Engineer: The nanobody covers a surface made mostly of strands on a calcium-binding protein from Nostocales, where aromatic side chains lie among charged ones.

The target is MGWYYYLDDRLHFPFQAKWISRKRPEGRDVEVIEMSPEDDCLHDMFVEVRYQEGTVDDIFSARLSEINPIDVNEETAEAVADWHYWVAQGYEF

The starting nanobody is QVQLQESGGGLVQPGSSLRLSCAASGFLFDYYAMHWVRQAPGKGPEWVSIISDDGSTTNYATSVKGRFSISRDNPSKTLYLQMNSLRPEDSAVYYCARDQNVYRPSSYDLGKLYRGQGTQVTVSS

Predicted complex (target, then binder):
């Protein structure tokens, strides 16, 4: 399955997004910087994100399925939506 | 700006208890597994314990299992180590340390963990 390379090719980094997780369903504003290393994406797709608020300035991996792009170009929006659809179908990769 | 500040160490007699605290700031505390690591004089660092980001999973070095208990309070961004039945061989500087975020394998390479200044625990009669 070539999902990592498809996403790495199609996502236009950096982009703004809402990171919506179980721990914070209202989301956090993040900047999505790049794909996480391929070795980390064997069972899910991850991106490196930067979160800045107050004294917090943190860069960490987040699941791409929890990333909602904000005001991005069509190619980025489509690529993220493709991954979200794949995950929603319950497919393994 | 990651900051980790340990406290609660001291000089105690064998069989005593101590509770260590670690105050965290500058990062999303509840997104990281956390460790305790200790280092005795003239020895390399020794891994003590790990706790998952939500506190649901813990593990311990064989030498402390059953005597030490790791916990965390995510709202206050504080990590704890309850140390019971202390022995002279537990004497060390104890460090809290931040692991990689929960979507990556835990790192047991102690040189790669971000750790604080440490707090001294001395167990002596």
């Amino acid at each position: 399955m070539g999902w990592y390379y498809y996403l790495d090719d199609r996502l236009h980094f950096p982009f703004q997004a809402k990171w919506i997780s179980r721990k914070r369903p209202e989301g956090r504003d993040v900047e999505v910087i790049e794909m996480s290393p391929e070795d980390d994406c064997l069972h899910d797709m991850f991106v490196e994100v930067r979160y800045q608020e107050g004294t917090v300035d943190d860069i960490f991996s987040a699941r791409l399925s929890e990333i909602n792009p904000i005001d991005v170009n069509e190619e980025t929006a489509e690529a993220v939506a493709d991954w979200h659809y794949w995950v929603a179908q319950g497919y393994e990769f | 700006q990651v900051q980790l500040q340990e406290s609660g160490g001291g000089l105690v007699q064998p069989g005593s208890s101590l509770r260590l605290s670690c105050a965290a700031s500058g990062f999303l505390f509840d997104y990281y597994a956390m460790h305790w690591v200790r280092q005795a004089p003239g020895k390399g660092p020794e891994w003590v314990s790990i706790i998952s980001d939500d506190g649901s999973t813990t593990n311990y070095a064989t030498s402390v299992k059953g005597r030490f208990s790791i916990s965390r309070d995510n709202p206050s961004k504080t990590l704890y180590l309850q140390m019971n039945s202390l022995r002279p061989e537990d004497s060390a500087v104890y460090y809290c340390a931040r692991d990689q975020n929960v979507y990556r394998p835990s790192s047991y390479d102690l040189g790669k963990l971000y750790r604080g200044q440490g707090t001294q625990v001395t167990v002596s009669s």

Analyst: All structures and outcomes here are computed predictions, untested by experiment. Numbering is sequential along each chain, rather than by an antibody scheme.

Engineer: Binder L28, in CDR1, rests against target R28, Y51 and F60, and its backbone hydrogen-bonds to D58. Should I expect L28→F to boost binding?

Analyst: No, expect a decline. The mutant has no reliable placement on the target, perhaps because the ring is too bulky for leucine's spot.

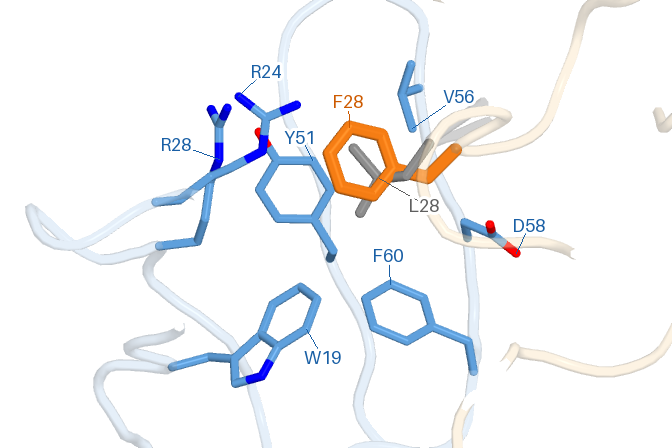
L28→F near target R28, Y51 and F60, with the old side chain gray, the new one orange and target residues blue. These views use one predicted model apiece and draw its polar contacts as dashes; the text goes by what most predictions agree on, which may be fewer bonds.

Engineer: Binder N101, in CDR3, only grazes target S61. Does N101→R reduce predicted binding?

Analyst: Yes, it does. No dependable complex emerges, so contacts cannot say why.

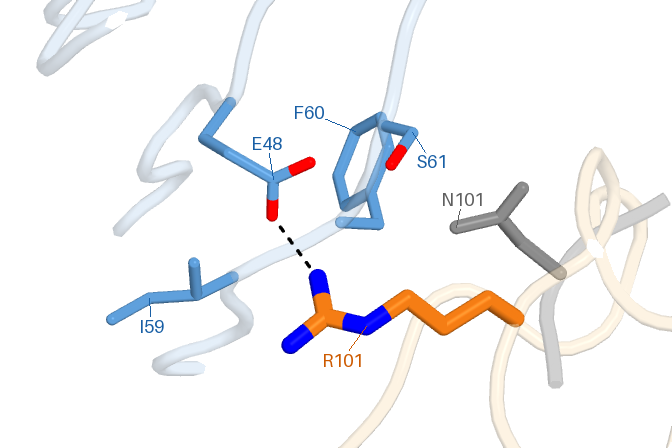
N101→R near target E48, F60 and S61.

Engineer: Binder Y31, in CDR1, leans on target W19. Would Y31→W be predicted to bind more strongly or more weakly?

Analyst: More weakly, it seems. Its placement is uncertain, and the larger ring may not fit beside target W19.

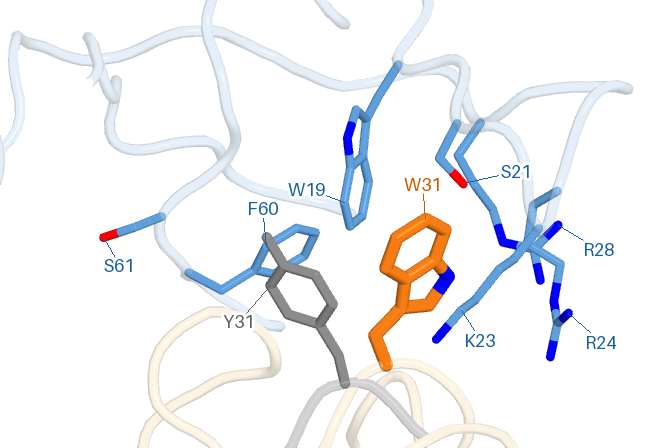
Y31→W near target W19, K23 and F60.

Engineer: The backbone of binder D30, in CDR1, hydrogen-bonds to target K23. Should D30→I count as a predicted gain in binding?

Analyst: No, as a predicted loss. No trustworthy arrangement appears; a greasy side chain may suit these charged surroundings poorly.

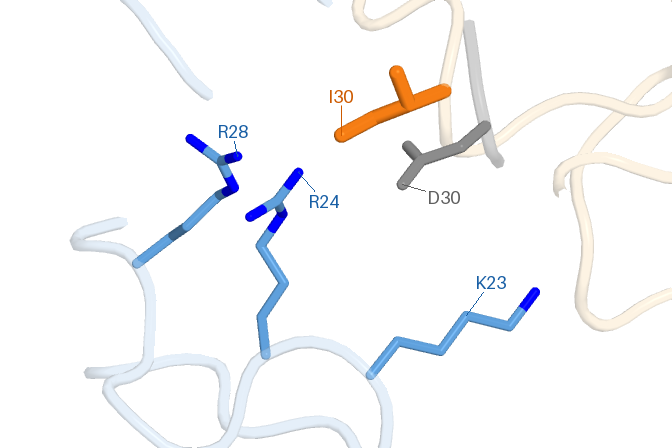
D30→I near target K23, R24 and R28.

Engineer: Should I expect D30→K, replacing that same aspartate, to boost binding?

Analyst: No, expect a steep decline. The geometry is again unresolved, though repulsion from target K23 and R28 is plausible. The starting sequence remains the best design so far.

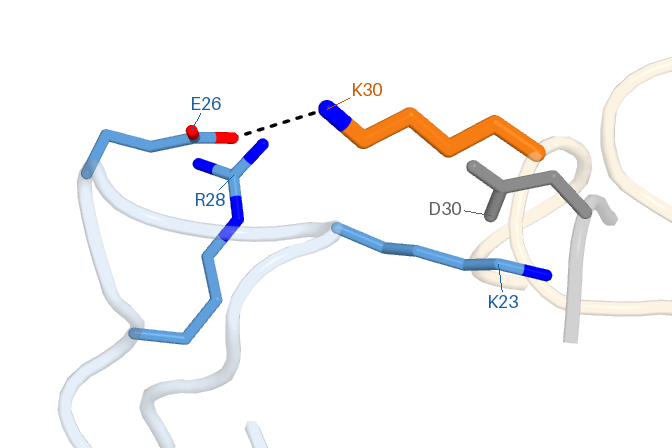
D30→K near target K23, E26 and R28.

Engineer: Binder G26, in CDR1, just brushes target T55, V56 and D57. Does G26→L reduce predicted binding?

Analyst: No, it increases it. Leucine lies against target T55 and forms a backbone-to-backbone hydrogen bond with D57, while binder L28 gains contact with target V56. Replacing flexible glycine may steady the loop along that strand. This substitution carries forward.

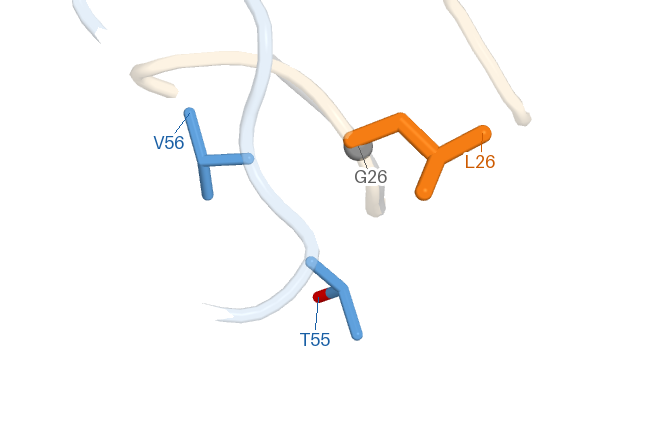
G26→L near target T55 and V56.

Engineer: Binder Y31 now contacts target W19 and K23 and hydrogen-bonds to S21. Would Y31→I make a stronger or a weaker candidate?

Analyst: Stronger, by prediction. Isoleucine meets target W19, R24 and F60. Binder D30 trades its bond to target K23 for a salt bridge with R28, and binder V102 reaches target W19. A compact hydrophobic side chain probably fits this aromatic patch better. The best design so far now has both L26 and I31.

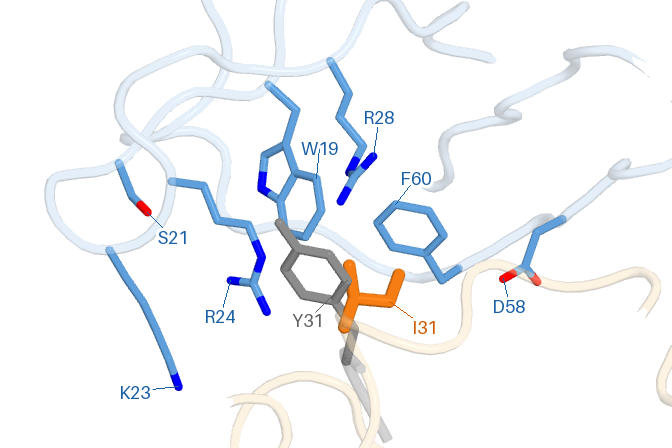
Y31→I near target W19, R24 and F60.

Engineer: Binder R98, in CDR3, hardly reaches target D58 in this design. Should R98→Y be considered a likely gain in binding?

Analyst: No, it is predicted to lose binding. Tyrosine finds no lasting contact. Binder N101 gains target S61, but binder V102 loses target W19, and binder Y103 loses hydrogen bonds to target W19 and R63. Arginine may help position the loop.

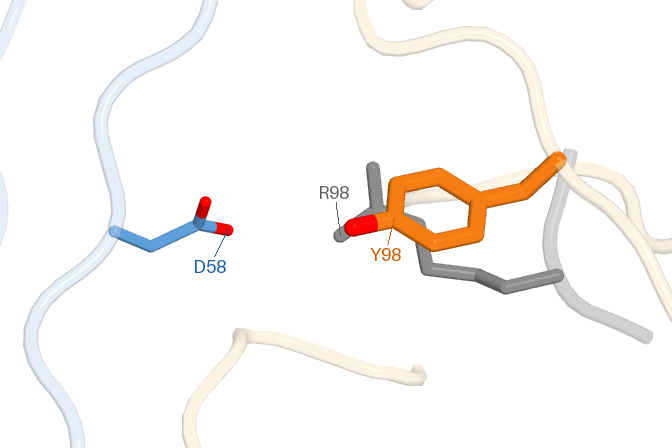
R98→Y near target D58.

Engineer: Binder V102, in CDR3, sits against target W19 and F60. Should I expect V102→I to boost binding?

Analyst: Yes, a boost is predicted. Isoleucine keeps both partners, though binder Y103 loses its hydrogen bond to target W19. The contacts alone don't explain the gain; the extra carbon may fill space better. I102 joins the best design so far.

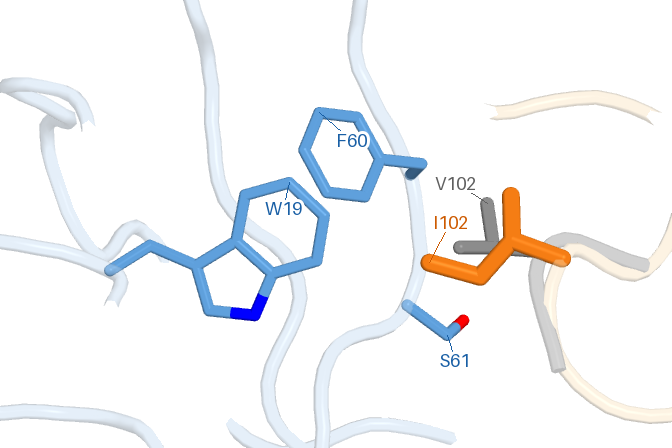
V102→I near target W19, F60 and S61.

Engineer: Binder D30 now has a backbone hydrogen bond to target R24 and a salt bridge with R28. Does D30→Q reduce predicted binding?

Analyst: No, predicted binding holds. Glutamine only skims target R28, and binder L28 loses contact with target F60. The salt bridge seems dispensable when a neutral polar residue stands in. With no clear gain, D30 stays.

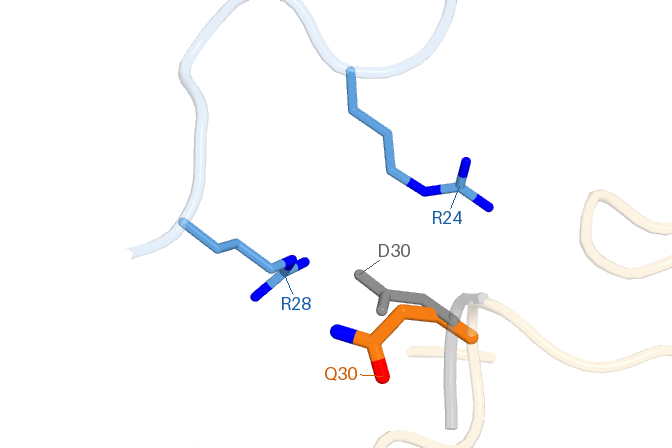
D30→Q near target R24 and R28.

Engineer: Binder I102 contacts target W19 and F60. Would the I102→Y mutant be a stronger or a weaker candidate?

Analyst: Weaker, the prediction suggests. Tyrosine leaves both rings and merely grazes target S61, and binder Y103 loses its hydrogen bonds to target R63 and E66. New salt bridges, from binder D54 to target K23 and binder R104 to target D40, don't compensate. The ring probably cannot fit where valine and isoleucine do.

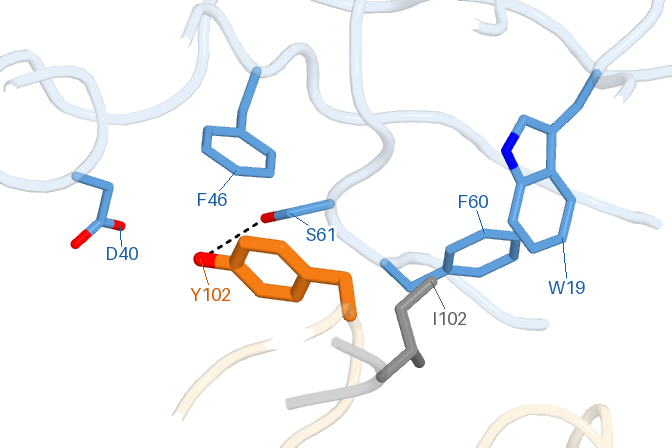
I102→Y near target W19, F60 and S61.

Engineer: Binder Y103, in CDR3, nestles among target F46, A62, R63 and E66, hydrogen-bonding to E66 and the R63 backbone. Should Y103→Q count as a predicted gain in binding?

Analyst: No, a loss is expected. Glutamine still touches target F46 and hydrogen-bonds to R63 and the S61 backbone, but gives up A62 and E66. Binder R98 also loses the salt bridge it now makes with target D58. The new bonds apparently cannot replace tyrosine's broad contact.

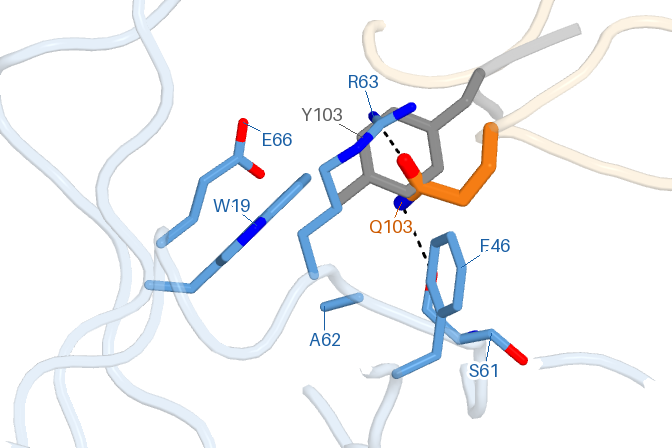
Y103→Q near target F46, S61, R63 and E66.

Engineer: Binder L26 touches target T55 and pairs backbones with D57. Should I expect L26→I to boost binding?

Analyst: No, expect little change. The T55 contact goes, but the backbone bond survives, and binder L28 gains packing against target V56 and D58. That backbone pairing may matter more than side-chain shape. L26 stays.

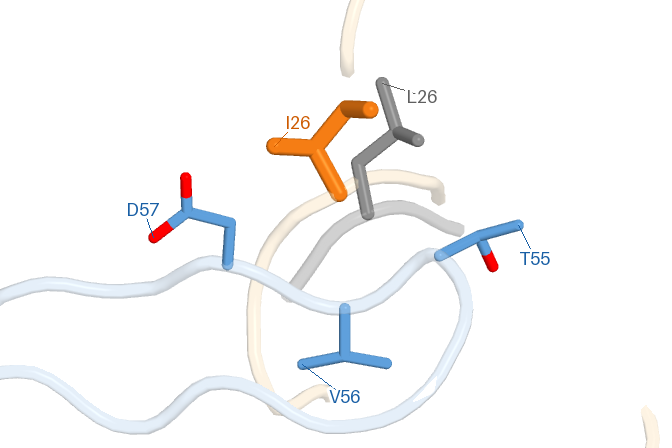
L26→I near target T55, V56 and D57.

Engineer: Binder F27, in CDR1, lies against target D58. Does F27→Y reduce predicted binding?

Analyst: Yes, sharply. Tyrosine scarcely reaches target E53 and D58. Binder L26 loses both target T55 and its bond to D57, and binder Y32 loses its packing against target D58. The added hydroxyl may push this stretch of CDR1 off the strand.

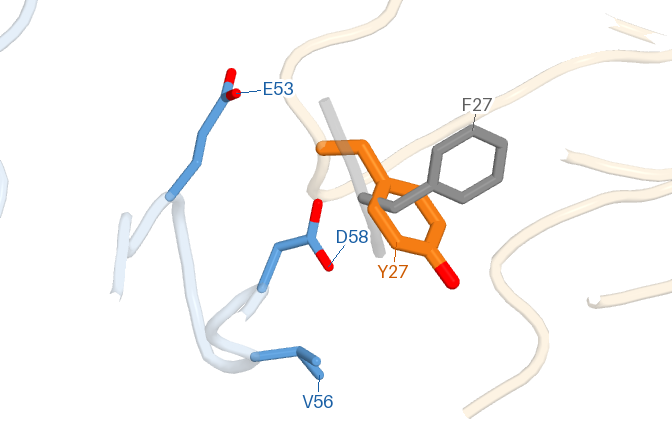
F27→Y near target E53, V56 and D58.

Engineer: Back to binder Y103, with its contacts to target F46, A62, R63 and E66. Would Y103→R make a stronger or a weaker candidate?

Analyst: Much weaker, as modelled. Arginine keeps only a glancing contact with target R63. Binder R98 loses its salt bridge, and binder I102 loses target W19. Removing the ring while placing a positive charge beside target R63 probably unsettles CDR3.

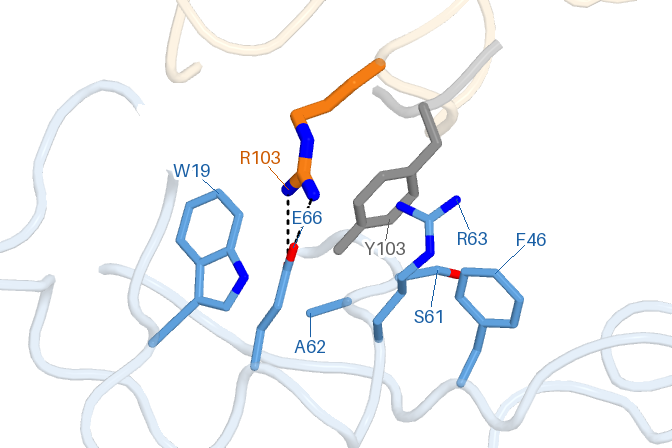
Y103→R near target F46, R63 and E66.

Engineer: Binder L28 still rests on target R28, Y51 and F60. Should L28→E be considered a likely gain in binding?

Analyst: No, predicted binding falls. Glutamate forms a salt bridge with target R28 and keeps Y51 and the backbone bond to D58, but loses F60. Binder L26 also slips off target T55. This site seems to value hydrophobic fit over charge pairing.

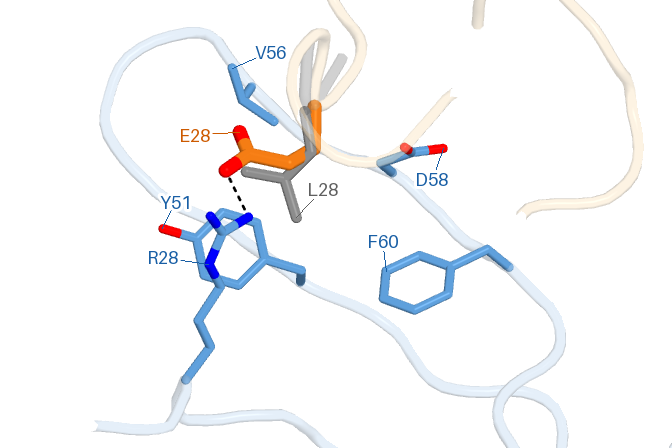
L28→E near target R28, Y51 and F60.

Engineer: Binder I31 presses on target W19 and F60. Should I expect I31→F to boost binding?

Analyst: No, expect a large decline. Phenylalanine touches target W19 and K23 but misses F60, and the backbone of binder D30 bonds to target K23 again. This resembles the earlier tyrosine arrangement, suggesting that rings cannot settle where isoleucine does.

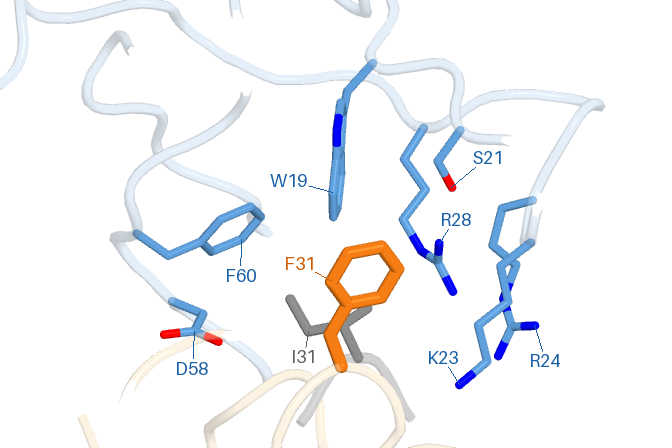
I31→F near target W19, K23 and F60.

Engineer: Binder D30 retains its links to target R24 and R28. Does D30→W reduce predicted binding?

Analyst: Yes, it does. Tryptophan lies against target R28 without the salt bridge or the backbone bond to R24, while binder L28 exchanges target R28 for V56. Since glutamine is tolerated, hydrophobic bulk is a likelier cause than the missing charge.

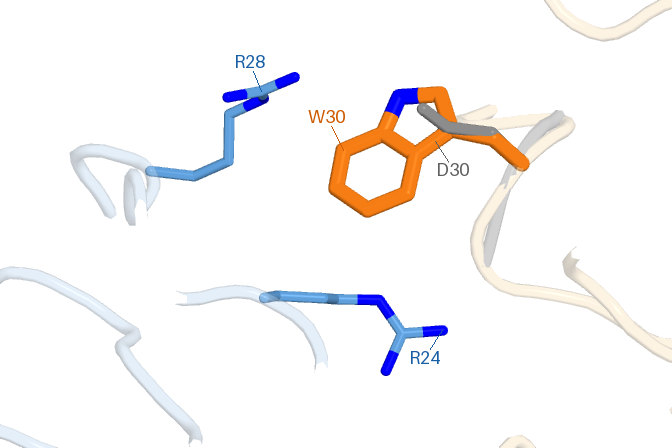
D30→W near target R24 and R28.

Engineer: Which design is best overall?

Analyst: The one combining G26→L, Y31→I and V102→I. It is predicted to bind far better than the start, with a confidently modelled interface.

Its sequence is QVQLQESGGGLVQPGSSLRLSCAASLFLFDIYAMHWVRQAPGKGPEWVSIISDDGSTTNYATSVKGRFSISRDNPSKTLYLQMNSLRPEDSAVYYCARDQNIYRPSSYDLGKLYRGQGTQVTVSS

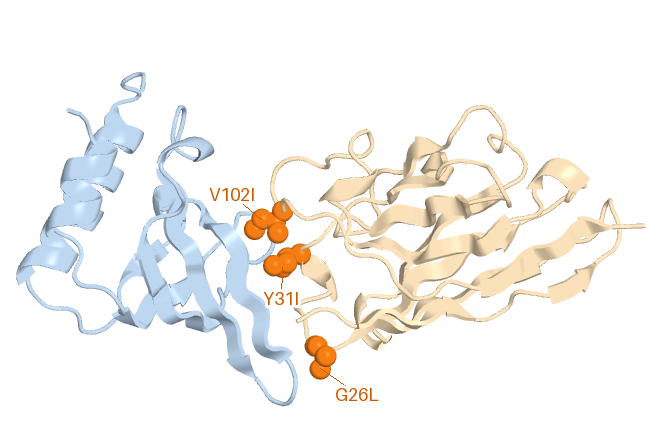
The whole final complex, with the target pale blue, the binder pale orange and the changed side chains L26, I31 and I102 as orange spheres.

Engineer: What does this target want from a binder?

Analyst: The predictions favor an interface carried by CDR1 and CDR3. Branched hydrophobic side chains suit the aromatic patch: binder I31 and I102 on target W19 and F60, and binder L28 on target Y51 and F60. Leucine or isoleucine at binder position 26 supports backbone pairing with target D57. Binder F27, Y32 and R98 gather around target D58, while binder Y103 supplies a ring and hydrogen bonds near target F46, R63 and E66. Binder position 30 does best with aspartate or glutamine.

On the binder, the predictions disfavor aromatic rings at 28, 31, 98 and 102, a hydroxyl on the ring at 27, glutamate at 28, lysine or hydrophobic bulk at 30, and trading Y103 for glutamine or, especially, arginine.